The binder covers a surface of bacterial limonene hydroxylase made up of β-strands near the start of the target chain, together with neighbouring helix and loop residues and a largely nonpolar patch on further strands. It is a 75-residue minibinder that pairs its single strand with the target's strands and rests its helices on the surrounding surface.

The target sequence, which may be one domain of the enzyme: MLKGKVVGEEYYPLGNTQFNSVINKIKLTKPDVIFTDVVGGSNVAFYKQLKAAGIDLSKQALLTISVTEDEIDGIGGENIAGAYACMKYFQSLDNPNNKAFVPAFKKMWGEKTVIGDVTQAAYLGPWLWKLTAEKAGSFDVDKIAAASPGVEFKGAPEGYVRIHENHHLWSKTRVGRARLDGQFDLIYETADLVEPDPFPKGYQ

The starting binder: SEVEAILEFLARPDKLGVRLLKAPPDASDEESEEFRERAIIALAALDSNGEGIELLAEIAEGEDSESVRSYFFSH

Predicted structure:
Amino acid sequence: MLKGKVVGEEYYPLGNTQFNSVINKIKLTKPDVIFTDVVGGSNVAFYKQLKAAGIDLSKQALLTISVTEDEIDGIGGENIAGAYACMKYFQSLDNPNNKAFVPAFKKMWGEKTVIGDVTQAAYLGPWLWKLTAEKAGSFDVDKIAAASPGVEFKGAPEGYVRIHENHHLWSKTRVGRARLDGQFDLIYETADLVEPDPFPKGYQ
Amino acid sequence: SEVEAILEFLARPDKLGVRLLKAPPDASDEESEEFRERAIIALAALDSNGEGIELLAEIAEGEDSESVRSYFFSH
């Protein structure tokens, strides 16, 4: 049972680069967890300002839902190390599919390339299309769409995935912890595939 | 509850959010660690059902796509 309290919250417009207000609240309230969905270029400003304020993410738990290996390239590993991230895929996943995928991708696109959640999802697209077209026996868009539910991809770098009736993926959700090198250590993974929910709360 | 407050955090797709969570003031060190772990796992469970993260990722890249803007203005 979660008995804690919200001791501060701040909302900023997209593109914001000044986080002094929430950083002052963090120092005053000394929270147990910082939860954030700061995105895009705001990430660089946010994490650098946290570090400049003396907030050490190896000691101050912070969970982001919006930072991958790609974002850390811009942020710098030294500015975010110790933070937790929630994603479907991390480059560091220790499974046979990913162990084959990562070196092949780097051979094609460069050894310095990182592979984040968005990149792996984009890799799945052509495979899911091919497998769905094979099931449909057609290249007709309507027939492909109708055939897509239930299509599996056992070879996905994230591990087994399956297309839902709503055309999103059944997939596992994971929590990783950022390292100085900009990669993640896996901390938590759901036991089962998670049902995708594409509709906003209350919409249906 | 504090879990419901975390859930409302994901309901603001047009904003950047930072929320600060704290265990009860009388929590032991062990209880505070349990609180941190449970909060992180609760957020992972929410993310498993949330489309907001995919939308936020598209917006965060500064993409000027018509679909991204249309989605935001429809909400």

All structures here are computed, and whether a mutation helps or hurts binding is likewise a prediction that no measurement has confirmed. Mutations are always in the binder. Each mutant is built on and compared with the reference, meaning the best design so far, initially the starting binder.

F35N reduces predicted binding. In the reference, binder Phe35 extends from the second helix to lie against target Leu2, Gly4 and Asp32. The mutant cannot be placed reliably on the target, so its contacts are unknown. A small polar amide is probably a poor substitute for the broad nonpolar face of the ring.

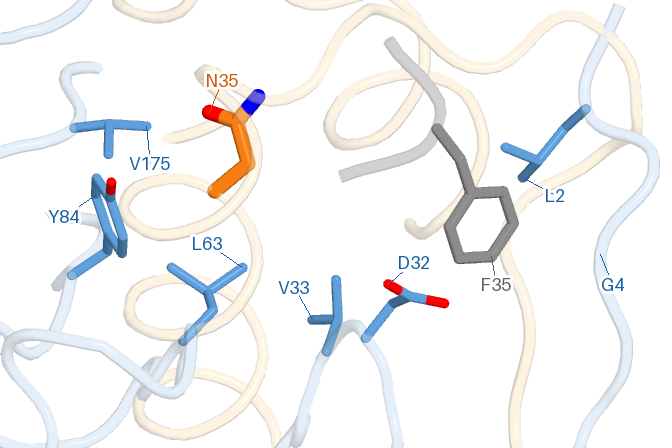
F35N overlaid on the reference pose near target Leu2, Gly4 and Asp32, with the old side chain gray, the new one orange and target residues blue. Only one of the repeated predictions is pictured each time, with dashes for its possible hydrogen bonds; the text goes by what most predictions agree on, which may be fewer bonds.

E2N/I53L leaves predicted binding essentially unchanged and is not kept. In the first helix, binder Glu2 touches target Gly4 and Lys5, whereas Asn2 touches Val6. In the third helix, Ile53 meets target Ile65, but Leu53 finds no lasting partner. New contacts elsewhere, including binder Ile40 with target Val33, may offset the losses.

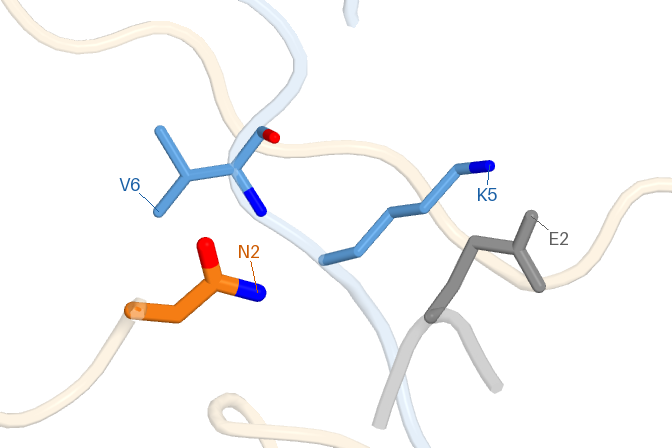
E2N beside target Lys5 and Val6, with the old binder overlaid on the new pose.

With L21A/R38W, the modelled interaction gets weaker. Binder Leu21, in the strand, rests against target Val6 and forms backbone hydrogen bonds with Asp32 and Val33, while binder Arg38, in the second helix, only grazes target Met1 and Leu2. The mutant has no dependable bound structure. Lost leucine packing, the bulk of tryptophan or both could be responsible.

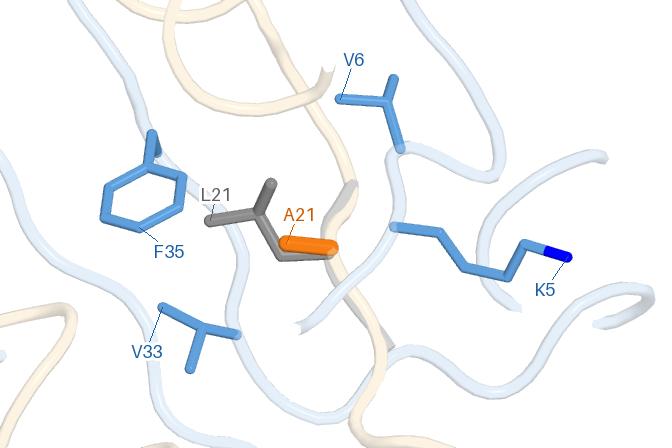
L21A among target Lys5, Val6, Val33 and Phe35.

The E2K/F35V mutant is predicted to bind more weakly. It reverses the charge of binder Glu2, next to target Lys5, and replaces the ring at binder position 35 with a short branched side chain. Its placement is uncertain. The result fits a need for the ring, as F35N suggests, although repulsion between the lysines could contribute.

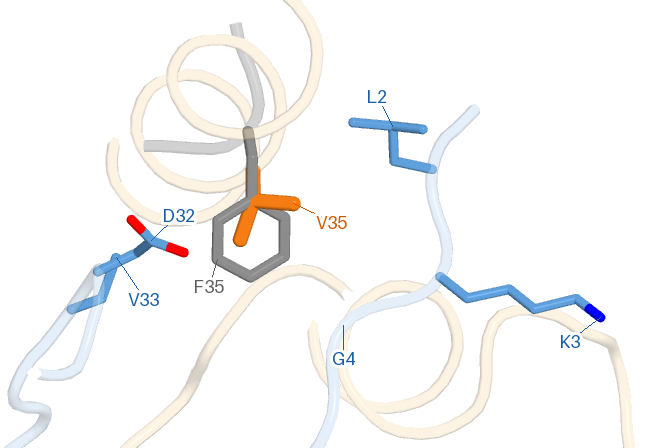
F35V near target Leu2, Gly4, Asp32 and Val33.

L21R is less likely to bind, by the model. No trustworthy complex emerges to show where the arginine goes. Arginine can in principle make the same backbone bonds as leucine, so the likely difficulty is a long, charged side chain where leucine lay against target Val6.

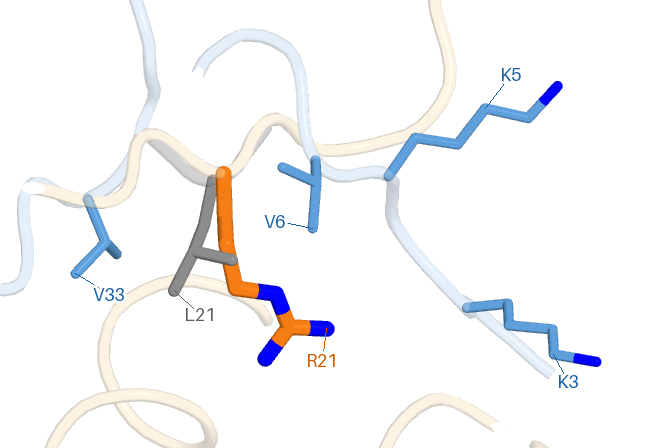
L21R beside target Lys3, Lys5, Val6 and Val33.

For L20S/L21R, predicted binding is sharply reduced. Binder Leu20 pairs its backbone with target Val7 and Gly8 and nestles among Val7, Lys25, Ile26, Pro31 and Ile34. The mutant's contacts cannot be assigned, but the loss exceeds that of L21R alone, which suggests that small, polar serine fails to fill this mostly hydrophobic pocket.

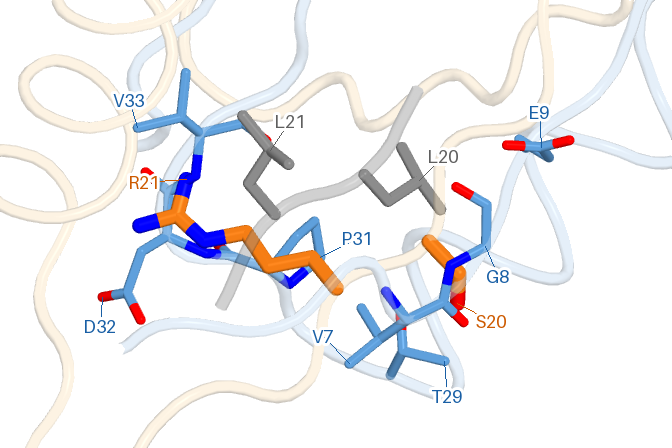
L20S/L21R superimposed on the reference pose, with target Val7, Gly8, Pro31 and Val33.

R19L is predicted to bind much more tightly and becomes the reference. Binder Arg19, in the middle of the strand, makes a salt bridge with target Glu9 and a hydrogen bond to Tyr11. Leu19 gives up both, but keeps the packing against target Val6 and Glu9 and the backbone bond to Phe35, and now also packs against that phenylalanine. Elsewhere, binder Ile59 gains a backbone bond to target Gly4, while binder Gly17 loses hydrogen bonds to Thr36 and Asp37 of the target. Nonpolar packing appears to be worth more at this site than the charge pair.

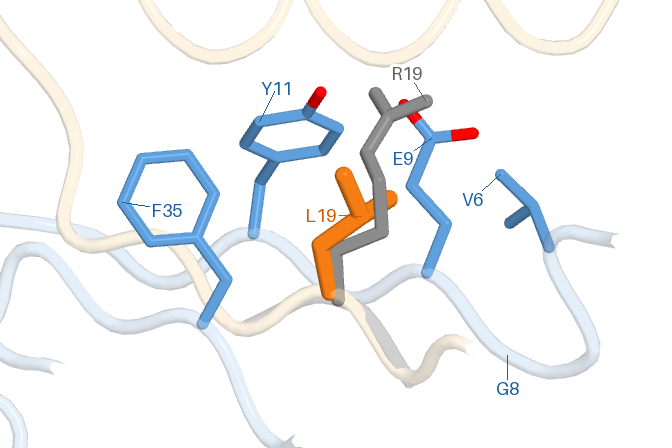
R19L among target Val6, Glu9, Tyr11 and Phe35.

R36H/E63D makes the modelled interaction far weaker. Binder Arg36, in the second helix, lies against target Asp32 and Val33 and forms a salt bridge with the aspartate. His36 hydrogen-bonds to Asp32 but loses the salt bridge and the Val33 contact. In a binder loop, Asp63 lacks the backbone hydrogen bond that Glu63 makes to target Lys3. The shorter, mostly neutral histidine is a plausible cause, though the two mutations are not separated.

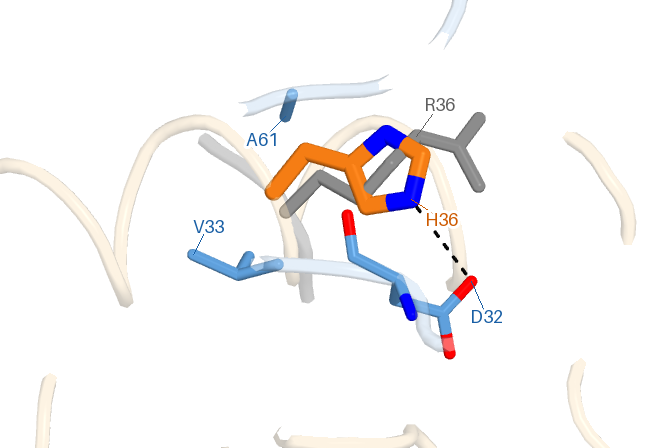
R36H next to target Asp32, Val33 and Ala61.

Predicted binding improves with D47A/I59L, and both mutations join R19L in the reference. Binder Asp47, in the second helix, has no consistent target partner, whereas Ala47 touches target Ile65. Leu59, in the third helix, keeps the backbone bond that Ile59 makes to target Gly4. Replacing a carboxylate with a methyl group beside a hydrophobic residue may help, but the gain belongs to the pair.

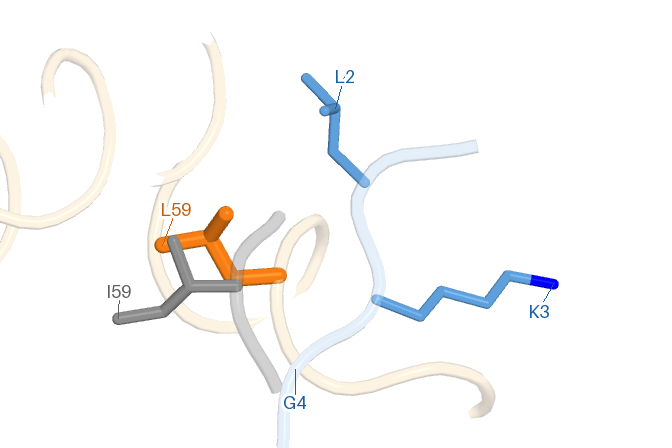
I59L alongside target Leu2, Lys3 and Gly4.

L16D/A60L strengthens the modelled interaction and is carried forward as the new reference. At the start of the binder strand, Leu16 contacts a patch that includes target Tyr12, Leu14, Val38 and Val39. Asp16 covers less of it, but retains the backbone pairing with Tyr12 and adds a hydrogen bond to the backbone of Val39. In the loop after the third helix, Ala60 makes no stable contact, while Leu60 lies against target Gly4 and bonds through its backbone to Lys3. Either new interaction could account for the gain.

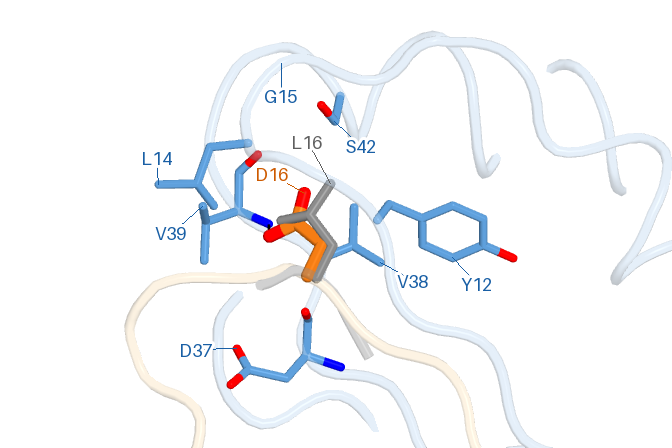
L16D near target Tyr12, Leu14, Val38 and Val39.

S32R/I41E is about as likely to bind as the reference, by the model, and is set aside. Both positions are in the second helix. Binder Ser32 only brushes target Asp32, and Arg32 forms a salt bridge with it; Glu41 rests on target Tyr188 as Ile41 does. The new charge pair may add little because binder Arg36 already engages that aspartate, or lost packing at binder Ile40 and Leu43 may cancel it.

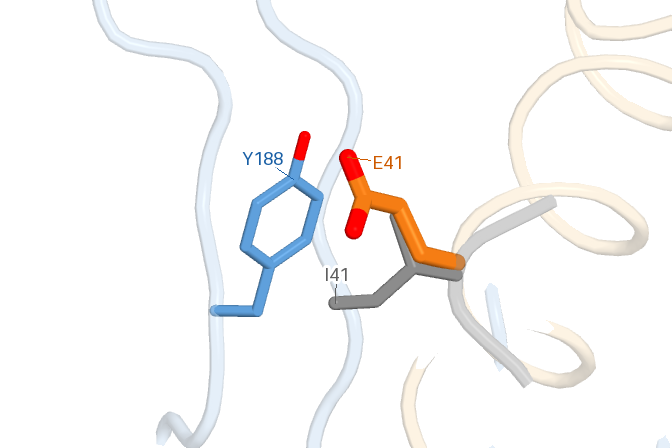
I41E beside target Tyr188.

D14Q/P24L is predicted to bind far more weakly. These loop positions flank the binder strand: Asp14 scarcely reaches target Leu14, while Pro24 sits against target Leu2, Lys3 and Gly4. The mutant does not settle into a reliable complex. Proline may hold the strand's exit in a useful shape, but a role for Asp14 cannot be excluded.

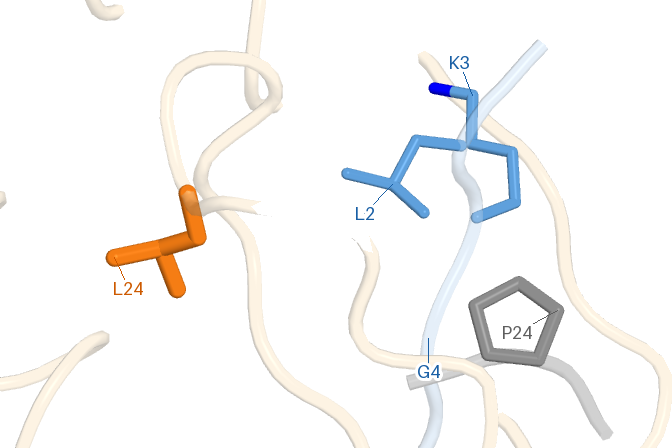
P24L overlaid on the reference pose, with target Leu2, Lys3 and Gly4.

With A23I/I40V, predicted binding is effectively unchanged, so the reference stands. Just past the binder strand, Ile23 keeps alanine's backbone hydrogen bond to target Asp32 and adds packing against Leu2 and Asp32. In the second helix, Val40 still touches target Val33 and Tyr84 but, unlike Ile40, misses Leu63. The gain and loss may balance, or both may be minor.

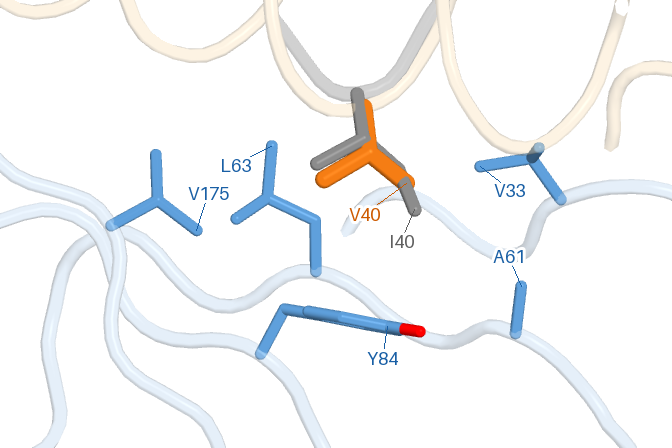
I40V among target Val33, Leu63, Tyr84 and Val175.

V18A/A44V leaves the modelled interaction about as strong as before and is not retained. In the binder strand, Ala18 preserves the backbone pairing with target Glu10 but loses valine's contacts with Val22, Thr36 and Phe46. In the second helix, Val44 reaches target Leu63 and Val175 as well as Cys86, which Ala44 already touches. Extra helix packing may compensate for the strand's loss, so this does not show that Val18 is dispensable.

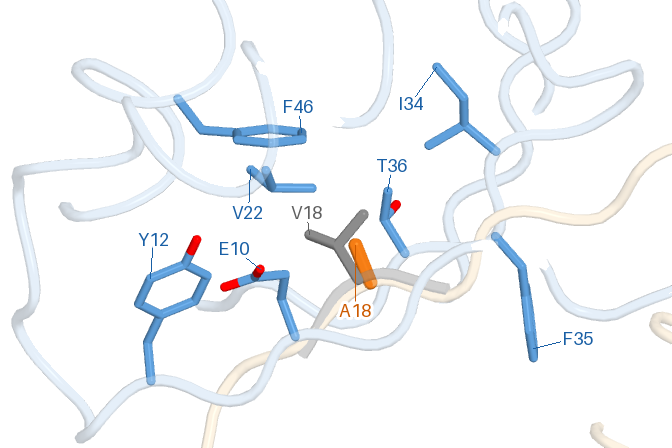
V18A near target Glu10, Val22, Thr36 and Phe46.

E2N/D16Q makes no clear difference to predicted binding, and the reference stays. Binder Asn2 reproduces the contacts of Glu2 with target Lys5 and Val6. Gln16 keeps those of Asp16, reaches target Leu14, and adds hydrogen bonds to Ser42 and the backbone of Pro13. The added contacts bring no evident benefit, perhaps because the new bonds merely replace bonds to water.

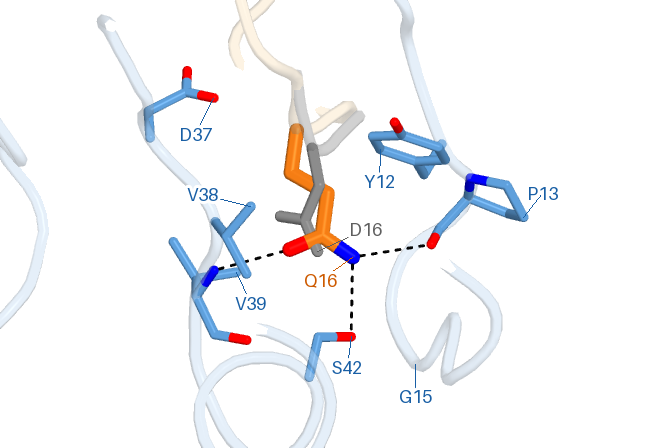
D16Q beside target Tyr12, Pro13, Val39 and Ser42.

L20N/L60A is less likely to bind, according to the model. Binder Asn20 maintains the backbone pairing with target Val7 and Gly8 and still touches Pro31, but loses leucine's contacts with Lys25, Ile26 and Ile34. Ala60 only skims target Lys3 and Gly4, which Leu60 engages. A polar amide probably suits the position 20 pocket poorly, although undoing A60L may share the cost.

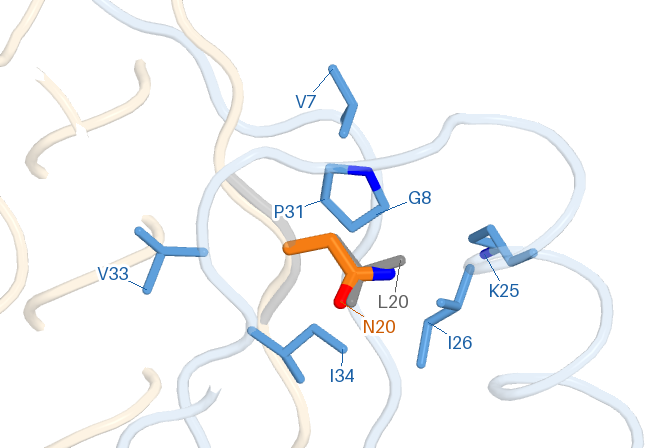
L20N among target Val7, Lys25, Ile26, Pro31 and Ile34.

V18K/L20Q greatly reduces predicted binding. Binder Val18 and Leu20 point from the same face of the strand toward target Val22, Phe46, Ile26 and Ile34. The mutant yields no credible bound arrangement. Burying a charge and an amide among these nonpolar side chains is likely to be costly, though the share of each is unknown.

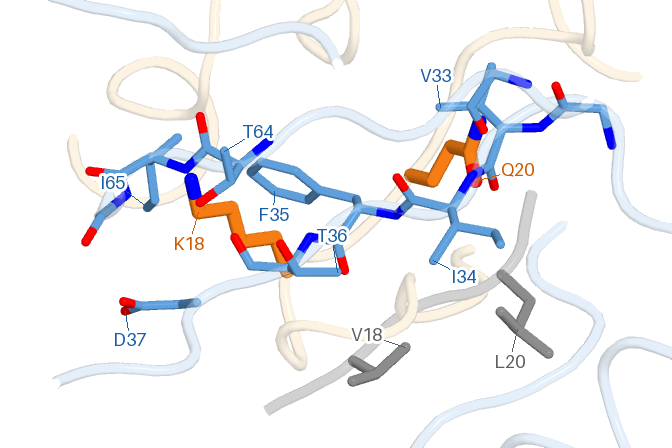
V18K/L20Q superimposed on the reference pose, with target Ile34, Phe35, Thr36 and Asp37.

The best design of the series carries L16D/R19L/D47A/I59L/A60L. It is predicted to bind much more tightly than the starting binder, and its interface is modelled with confidence.

Its sequence: SEVEAILEFLARPDKDGVLLLKAPPDASDEESEEFRERAIIALAALASNGEGIELLAELLEGEDSESVRSYFFSH

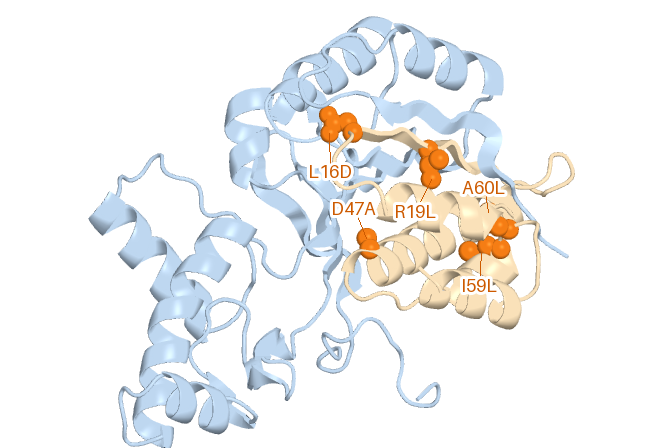
The whole final complex, with the target pale blue, the binder pale orange and the side chains that differ from the start as orange spheres.

Against this target, the predictions favor a binder whose strand, from position 16 to 22, pairs with target backbone on both sides and has a hydrophobic centre. Leucine is clearly preferred to arginine at position 19, beside target Phe35, even at the price of a salt bridge, and also at position 21. Leu20 appears to suit the pocket formed by target Val7, Ile26, Pro31 and Ile34, since every mutant with a polar residue there fares worse, though each has a second mutation. The strand's start is more permissive: position 16 accepts aspartate or glutamine bonding to target backbone, and position 18 accepts alanine for valine, at least alongside A44V.

Around the strand, the predictions favor phenylalanine at binder position 35. Evidence from paired mutations also supports Arg36 against target Asp32, Pro24 at the strand's exit, Ala47 by target Ile65, and Leu59 and Leu60 near target Gly4. Binder positions 40 and 44 tolerate modest changes in nonpolar size in the pairs tried. The changes to avoid are polar or charged side chains at positions 19 to 21, small replacements for binder Phe35 and, less certainly, the loss of Pro24 or Arg36. Extra salt bridges or hydrogen bonds at the rim do not reliably improve predicted binding.